# Designing a nanobody against RpfG

A proline sits near the start of a helix in RpfG, its rigid ring surrounded by small alanines. This patch of the Clostridial cyclic di-GMP phosphodiesterase response regulator is part of the site for a 123-residue nanobody. Every structure and binding effect here is a model prediction, not an experimental finding.

The target sequence: MSVAPEAAALLERLRNHSMTTYQHSCNVGNLASALAEGLGMQQDEVNVITLGGLLHDIGKVRVRTSILHKAARLTPAEWEVMRRHPDFGVQILATLEKFDIIEPLVAYHHERWDGKGYYGLEGNDIPLGARIIALADAFDAMTSSRAYQYSKNLQDGIQELATGAGKQFDPRLVELFFDIMPAVLKRNSRRAS

The starting nanobody: EVQLVESGGGLVQPGRSLTLSCAASGFTVSRNVMGWYRQAPGKQRELVAAIYGSDTYYADSVKGRFTISRDNAKNSIYLQMNSLRPEDTALYYCAIIQLGYPYYDDDDDYNYWGQGTQVTVSS

Numbering runs sequentially along each chain, not by an antibody scheme. The proline is target P5, and the nanobody's second binding loop, CDR2, gathers around it. The framework meets the same helix from A8 to N16, while the long CDR3 reaches from A4 and A8 to Y22, C26, N30 and R191. Mutations are always in the nanobody, and the residues they touch belong to the target. The starting design is the current lead until a variant beats it.

1. Would Y52→G + Y104→R bind less well than the current lead? Y52 rests against M1, A4 and P5, while Y104 grazes R191. Yes, it is predicted to bind far less well, and no reliable bound structure emerges. Glycine removes an aromatic ring beside the proline, a plausible cause, although the arginine may also contribute.

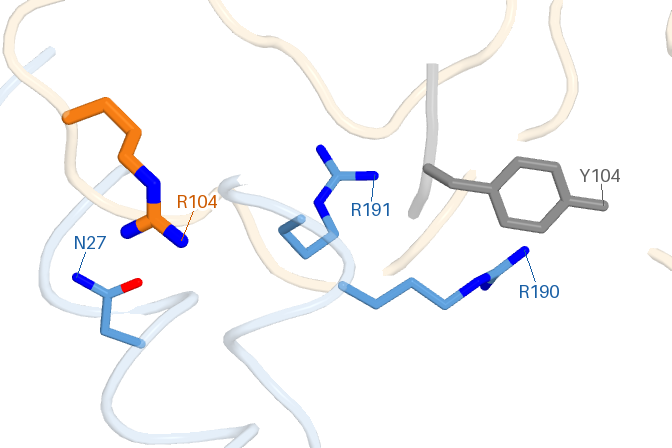
Y104→R overlaid on the earlier pose near target N27, R190 and R191, with the old side chain gray, the new one orange and target residues blue. Here and below, any dashes link polar atoms that lie close in one sampled model; the text follows the consensus of the predictions, so the two can differ.

2. Does P102→A + D108→N raise binding? P102 lies against N30 and R191, and D108 just reaches Q23. It doesn't; predicted binding is flat, and the lead stays. A102 only brushes N30, while N108 settles against M19 and Q23, so the loss and gain may offset each other.

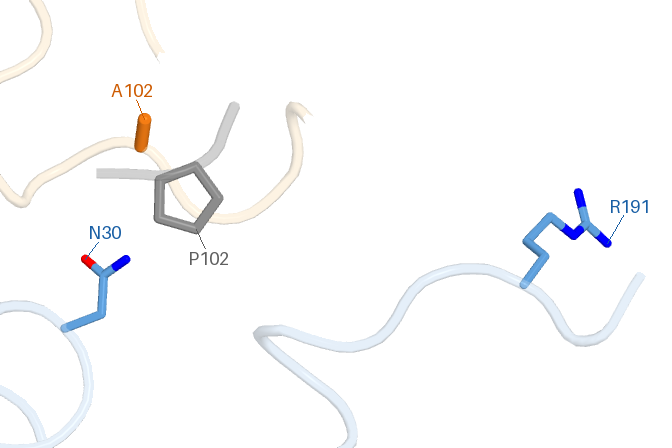
P102→A beside target N30 and R191.

3. Does G100→R + D106→R lose or gain affinity? G100 lightly touches C26 and L54, and D106 has no steady partner. It loses a great deal of predicted affinity and cannot be placed with confidence. Arginine may be too large for the space at position 100, though the pair also makes an acidic loop much less negative.

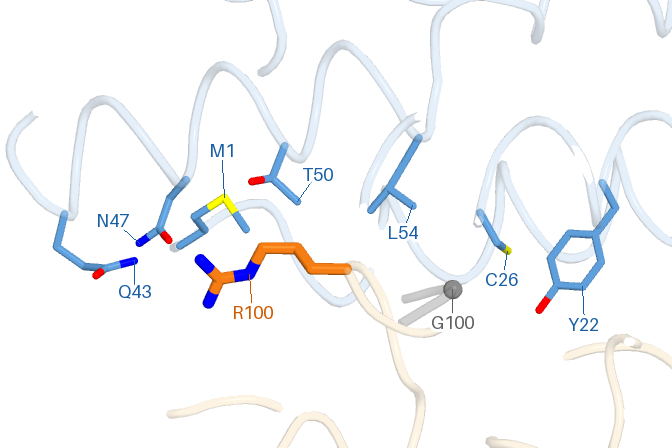
G100→R overlaid on the earlier pose, near target Y22, C26, T50 and L54.

4. How does A50→L + D106→N rate as a change to binding? A50 sits against P5, while D106 makes no lasting contact. Very harmful, most likely, with no convincing complex predicted. Since position 106 has no contact to lose, the simpler explanation is that leucine crowds a spot where alanine's methyl group fits the proline.

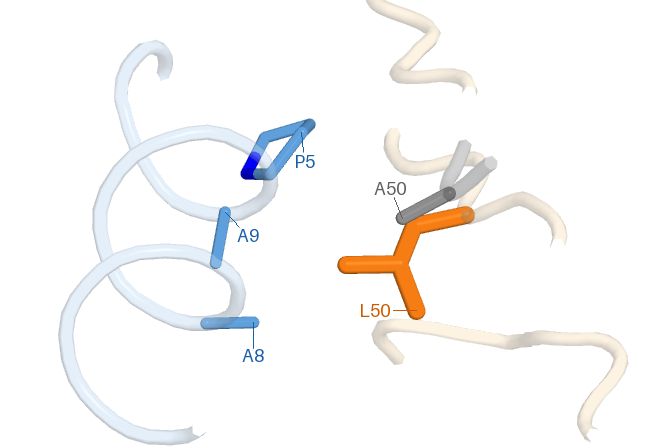
A50→L with target P5, A8 and A9.

5. Would Y57→E + L99→E weaken binding? Y57 covers P5, E6 and A9, and L99 meets A4 and A8. Yes, the predicted loss is large, and the binding geometry becomes uncertain. Either glutamate could be responsible: both bring charge to a mostly nonpolar surface, and one would lie near the target's acidic E6.

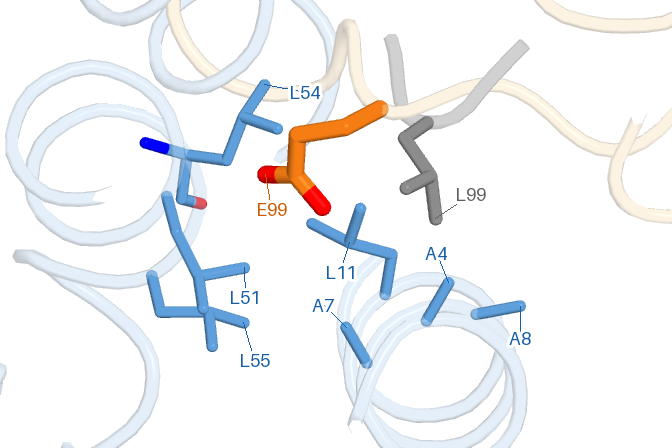
L99→E overlaid on the earlier pose, near target A4, A8, L11 and L54.

6. Does D55→N + Y57→Q improve binding? D55 contacts S2 and P5, next to Y57 on P5, E6 and A9. It doesn't; it sharply lowers predicted binding and leaves no dependable pose. Glutamine is neutral, so charge repulsion at position 57 cannot explain this result. Losing the ring might, as might losing the charge at 55.

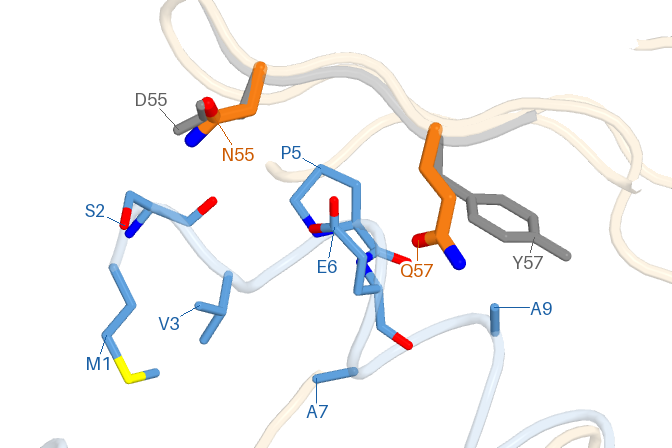
D55→N + Y57→Q overlaid on the earlier pose, near target S2, P5, E6 and A9.

7. Is affinity lost or gained with V33→I + G100→A? V33, in CDR1, skims A4, and G100 skims C26 and L54. Neither, in the prediction, so the mutations are not kept. I33 now rests on A4 and A100 on L54, while nanobody R45 and Y103 add packing against E12 and R191, respectively. There seems to be room for a little extra bulk, but more contact need not mean a better design.

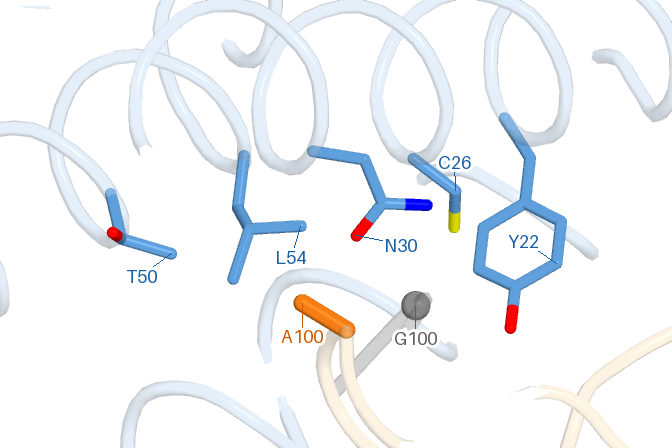
G100→A among target Y22, C26, N30, T50 and L54.

8. What is the verdict on Y57→E + Y101→W? Y57 spans P5, E6 and A9, whereas Y101 hardly reaches N30. Strongly harmful, by prediction, with no trustworthy complex to inspect. The missing tyrosine at 57 is a recurring suspect, although the bulkier tryptophan could cause trouble of its own.

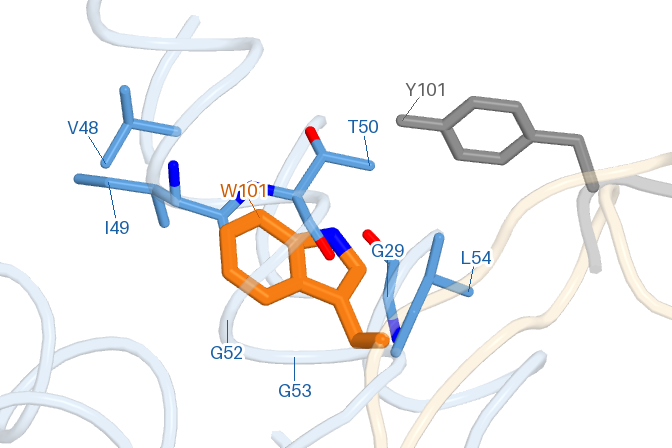
Y101→W overlaid on the earlier pose, near target G29, T50, G53 and L54.

9. Would Y57→E + Y101→R bind less well than the current lead? The same tyrosines are replaced, one lying over P5, E6 and A9, the other grazing N30. Yes, modelled binding is far weaker, again without a settled pose. Changing the partner mutation does not rescue E57, which points toward position 57 without clearing either substitution at 101.

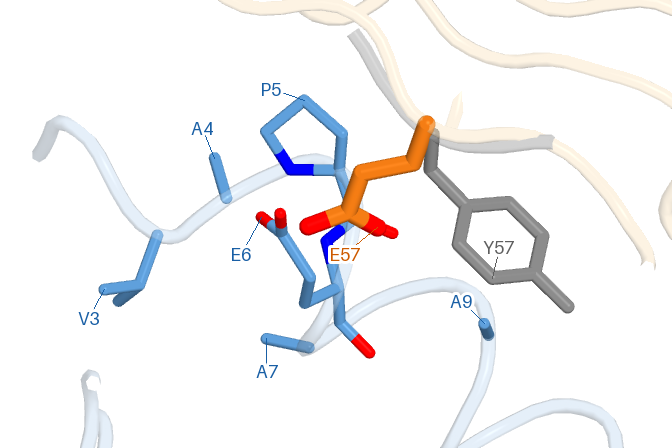
Y57→E overlaid on the earlier pose, near target P5, E6 and A9.

10. Does Y57→V + D106→Y strengthen binding? Y57 leans on P5, E6 and A9, and D106 has no regular contact. It doesn't; predicted binding falls steeply, and the nanobody's placement is unclear. If position 57 is responsible, being nonpolar is not enough. Valine, like glutamate and glutamine, lacks tyrosine's broad, flat face.

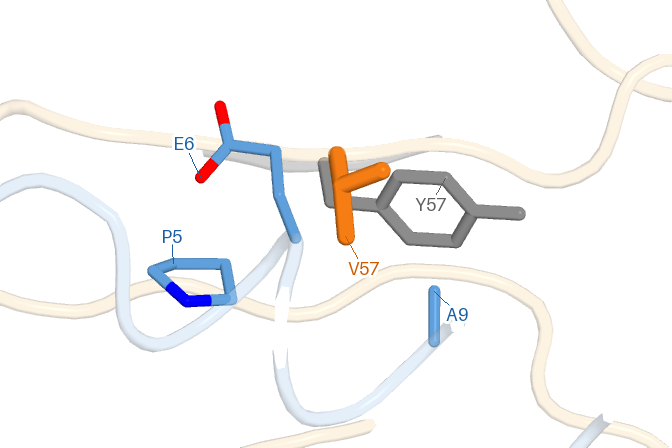
Y57→V beside target P5, E6 and A9.

11. Does L99→Y + D109→E lose or gain affinity? L99 nestles against A4 and A8, and D109 brushes Y22. It loses heavily in the prediction, with no credible bound arrangement. Aspartate to glutamate is the milder swap, so suspicion falls on tyrosine, which may be too large or polar for leucine's place against the helix.

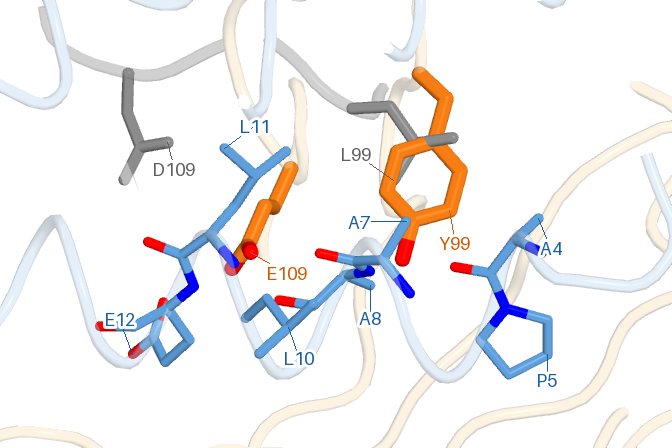
L99→Y + D109→E overlaid on the earlier pose, with target A4, A7, A8 and L11.

12. How does Y103→T + Y110→A rate? Y103 has no steady contact, while Y110 lies against Y22 and C26. Beneficial, most likely: predicted binding improves, and this variant becomes the current lead. T103 only grazes N27, and A110 only grazes R191, so these contacts do not explain the gain. Shedding two large rings may let CDR3 settle differently.

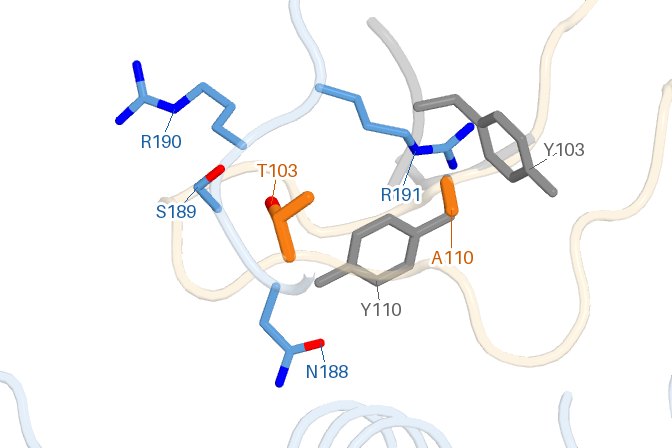
Y103→T + Y110→A near target N188, S189, R190 and R191, with the old binder overlaid on the new pose.

13. Would V33→L + S54→D bind less well than the current lead? V33 just reaches A4, and S54 has no consistent partner. No, it is predicted to bind better, and both mutations are carried forward. L33 fits against A4 and P5, while D54 still makes no steady contact. Leucine may fill space by the proline that isoleucine did not, but its effect cannot be separated from the added charge.

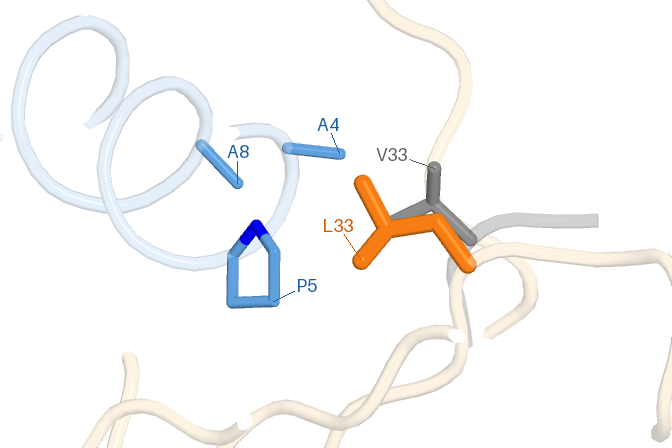
V33→L with target A4, P5 and A8.

14. Does T56→A + D108→H raise binding? T56 brushes P5, and in the current lead D108 forms a salt bridge with R15 and touches M19. It doesn't; it lowers predicted binding, and the lead stands. H108 has no steady contact, A56 skims P5 and E6, and nanobody D55 loses its packing against P5. The broken salt bridge is a plausible cause. Position 108 lacked that bridge when asparagine was tolerated there earlier.

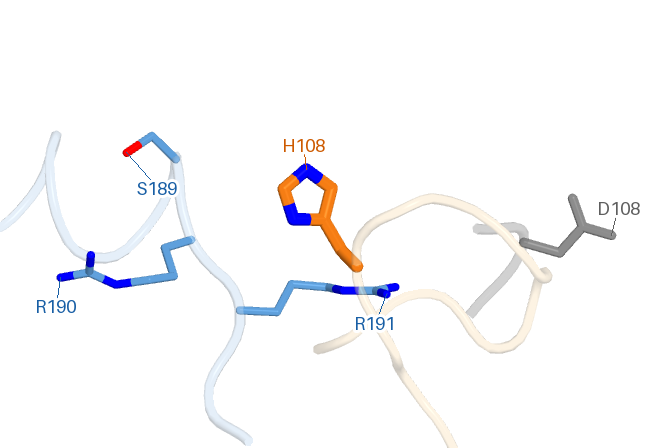
D108→H with target S189, R190 and R191, the old binder overlaid on the new pose.

15. Is affinity lost or gained with R31→F + Y104→F? R31 has no stable contact, while Y104 now hydrogen-bonds to the backbone of N188 and lies along S189, R190 and R191. Predicted affinity rises, making this the current lead. F104 rests on N188, S189 and R190 without the hydrogen bond, and F31 finds no steady partner. The ring seems sufficient at 104, but the contacts leave the improvement unexplained.

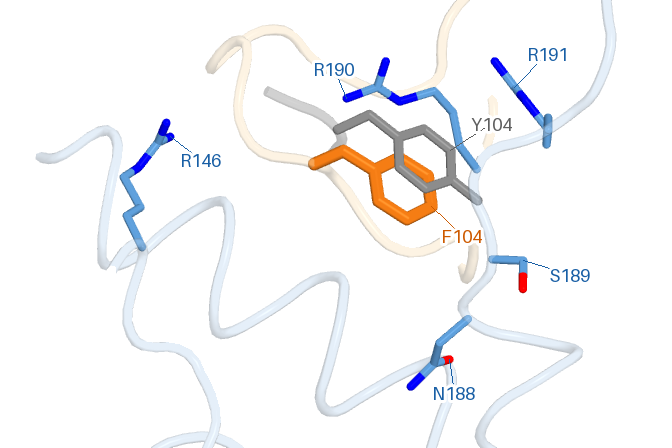
Y104→F beside target R146, N188, S189, R190 and R191.

16. What is the verdict on D55→N + I97→V? D55 meets S2 and P5, and I97 presses against A8. Very harmful to predicted binding, so neither is kept. N55 retains its partners, but V97 scarcely reaches A8. Nanobody L99 gains contact with A7, while R45, L47 and T103 lose packing against target R15, E12 and C26, respectively. The shorter valine may shift how the helix sits, although N55 has now appeared in two large losses.

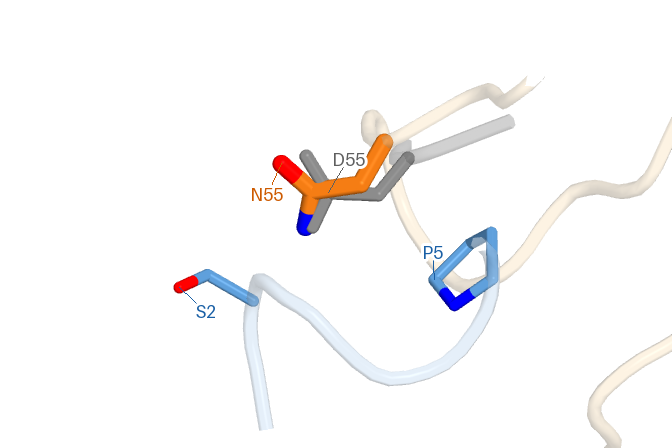
D55→N beside target S2 and P5.

17. Would L99→N + Y101→R weaken binding? L99 sits on A4 and A8, and Y101 lightly touches C26 and N30. Yes, by a wide predicted margin, and no reliable pose remains. Asparagine, like glutamate and tyrosine before it, puts a polar group where leucine meets alanines. That may be the common problem, though R101 could share the blame.

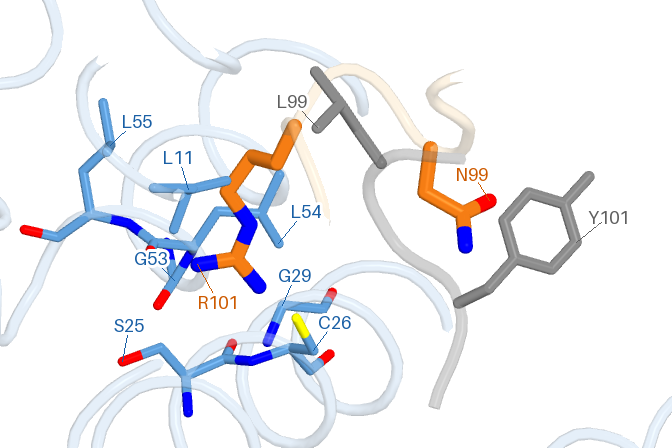
L99→N + Y101→R overlaid on the earlier pose, near target L11, C26, G29 and L54.

The best design overall is variant 15, which carries R31→F + V33→L + S54→D + Y103→T + Y104→F + Y110→A. It is predicted to bind far better than the starting nanobody, and its interface is modelled with confidence.

Its sequence: EVQLVESGGGLVQPGRSLTLSCAASGFTVSFNLMGWYRQAPGKQRELVAAIYGDDTYYADSVKGRFTISRDNAKNSIYLQMNSLRPEDTALYYCAIIQLGYPTFDDDDDANYWGQGTQVTVSS

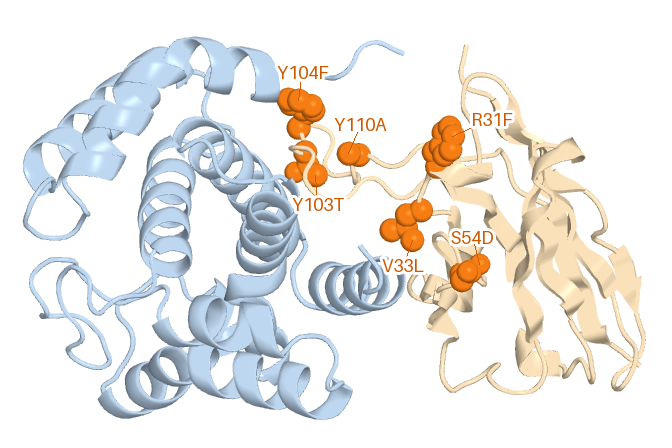
The whole final complex, with the target pale blue, the nanobody pale orange and side chains that differ from the start as orange spheres.

The predictions favor a close, largely nonpolar fit around target P5 and the alanines A4, A8 and A9. The nanobody supplies aromatic rings at 52 and 57, a small alanine at 50, and aliphatic side chains at L33, I97 and L99, with D55 beside target S2. Its framework, never varied here, continues along the helix: Y37 and L47 meet E12, R45 forms a salt bridge with it, and Q44 hydrogen-bonds to the backbone of N16.

Farther along CDR3, the favored design has smaller residues at 103 and 110 and a phenylalanine at 104 against the target's tail. The backbones of nanobody G100, T103 and D107 hydrogen-bond to target N30, N27 and Q23, respectively, and aspartate looks worth keeping at 108.

The predictions argue against removing the rings at 52 and 57, placing large side chains at 50 or 100, or introducing polar groups at 99. Even conservative changes at 55 and 97 fare badly together. Because every variant pairs two mutations, these preferences for individual positions remain inferences.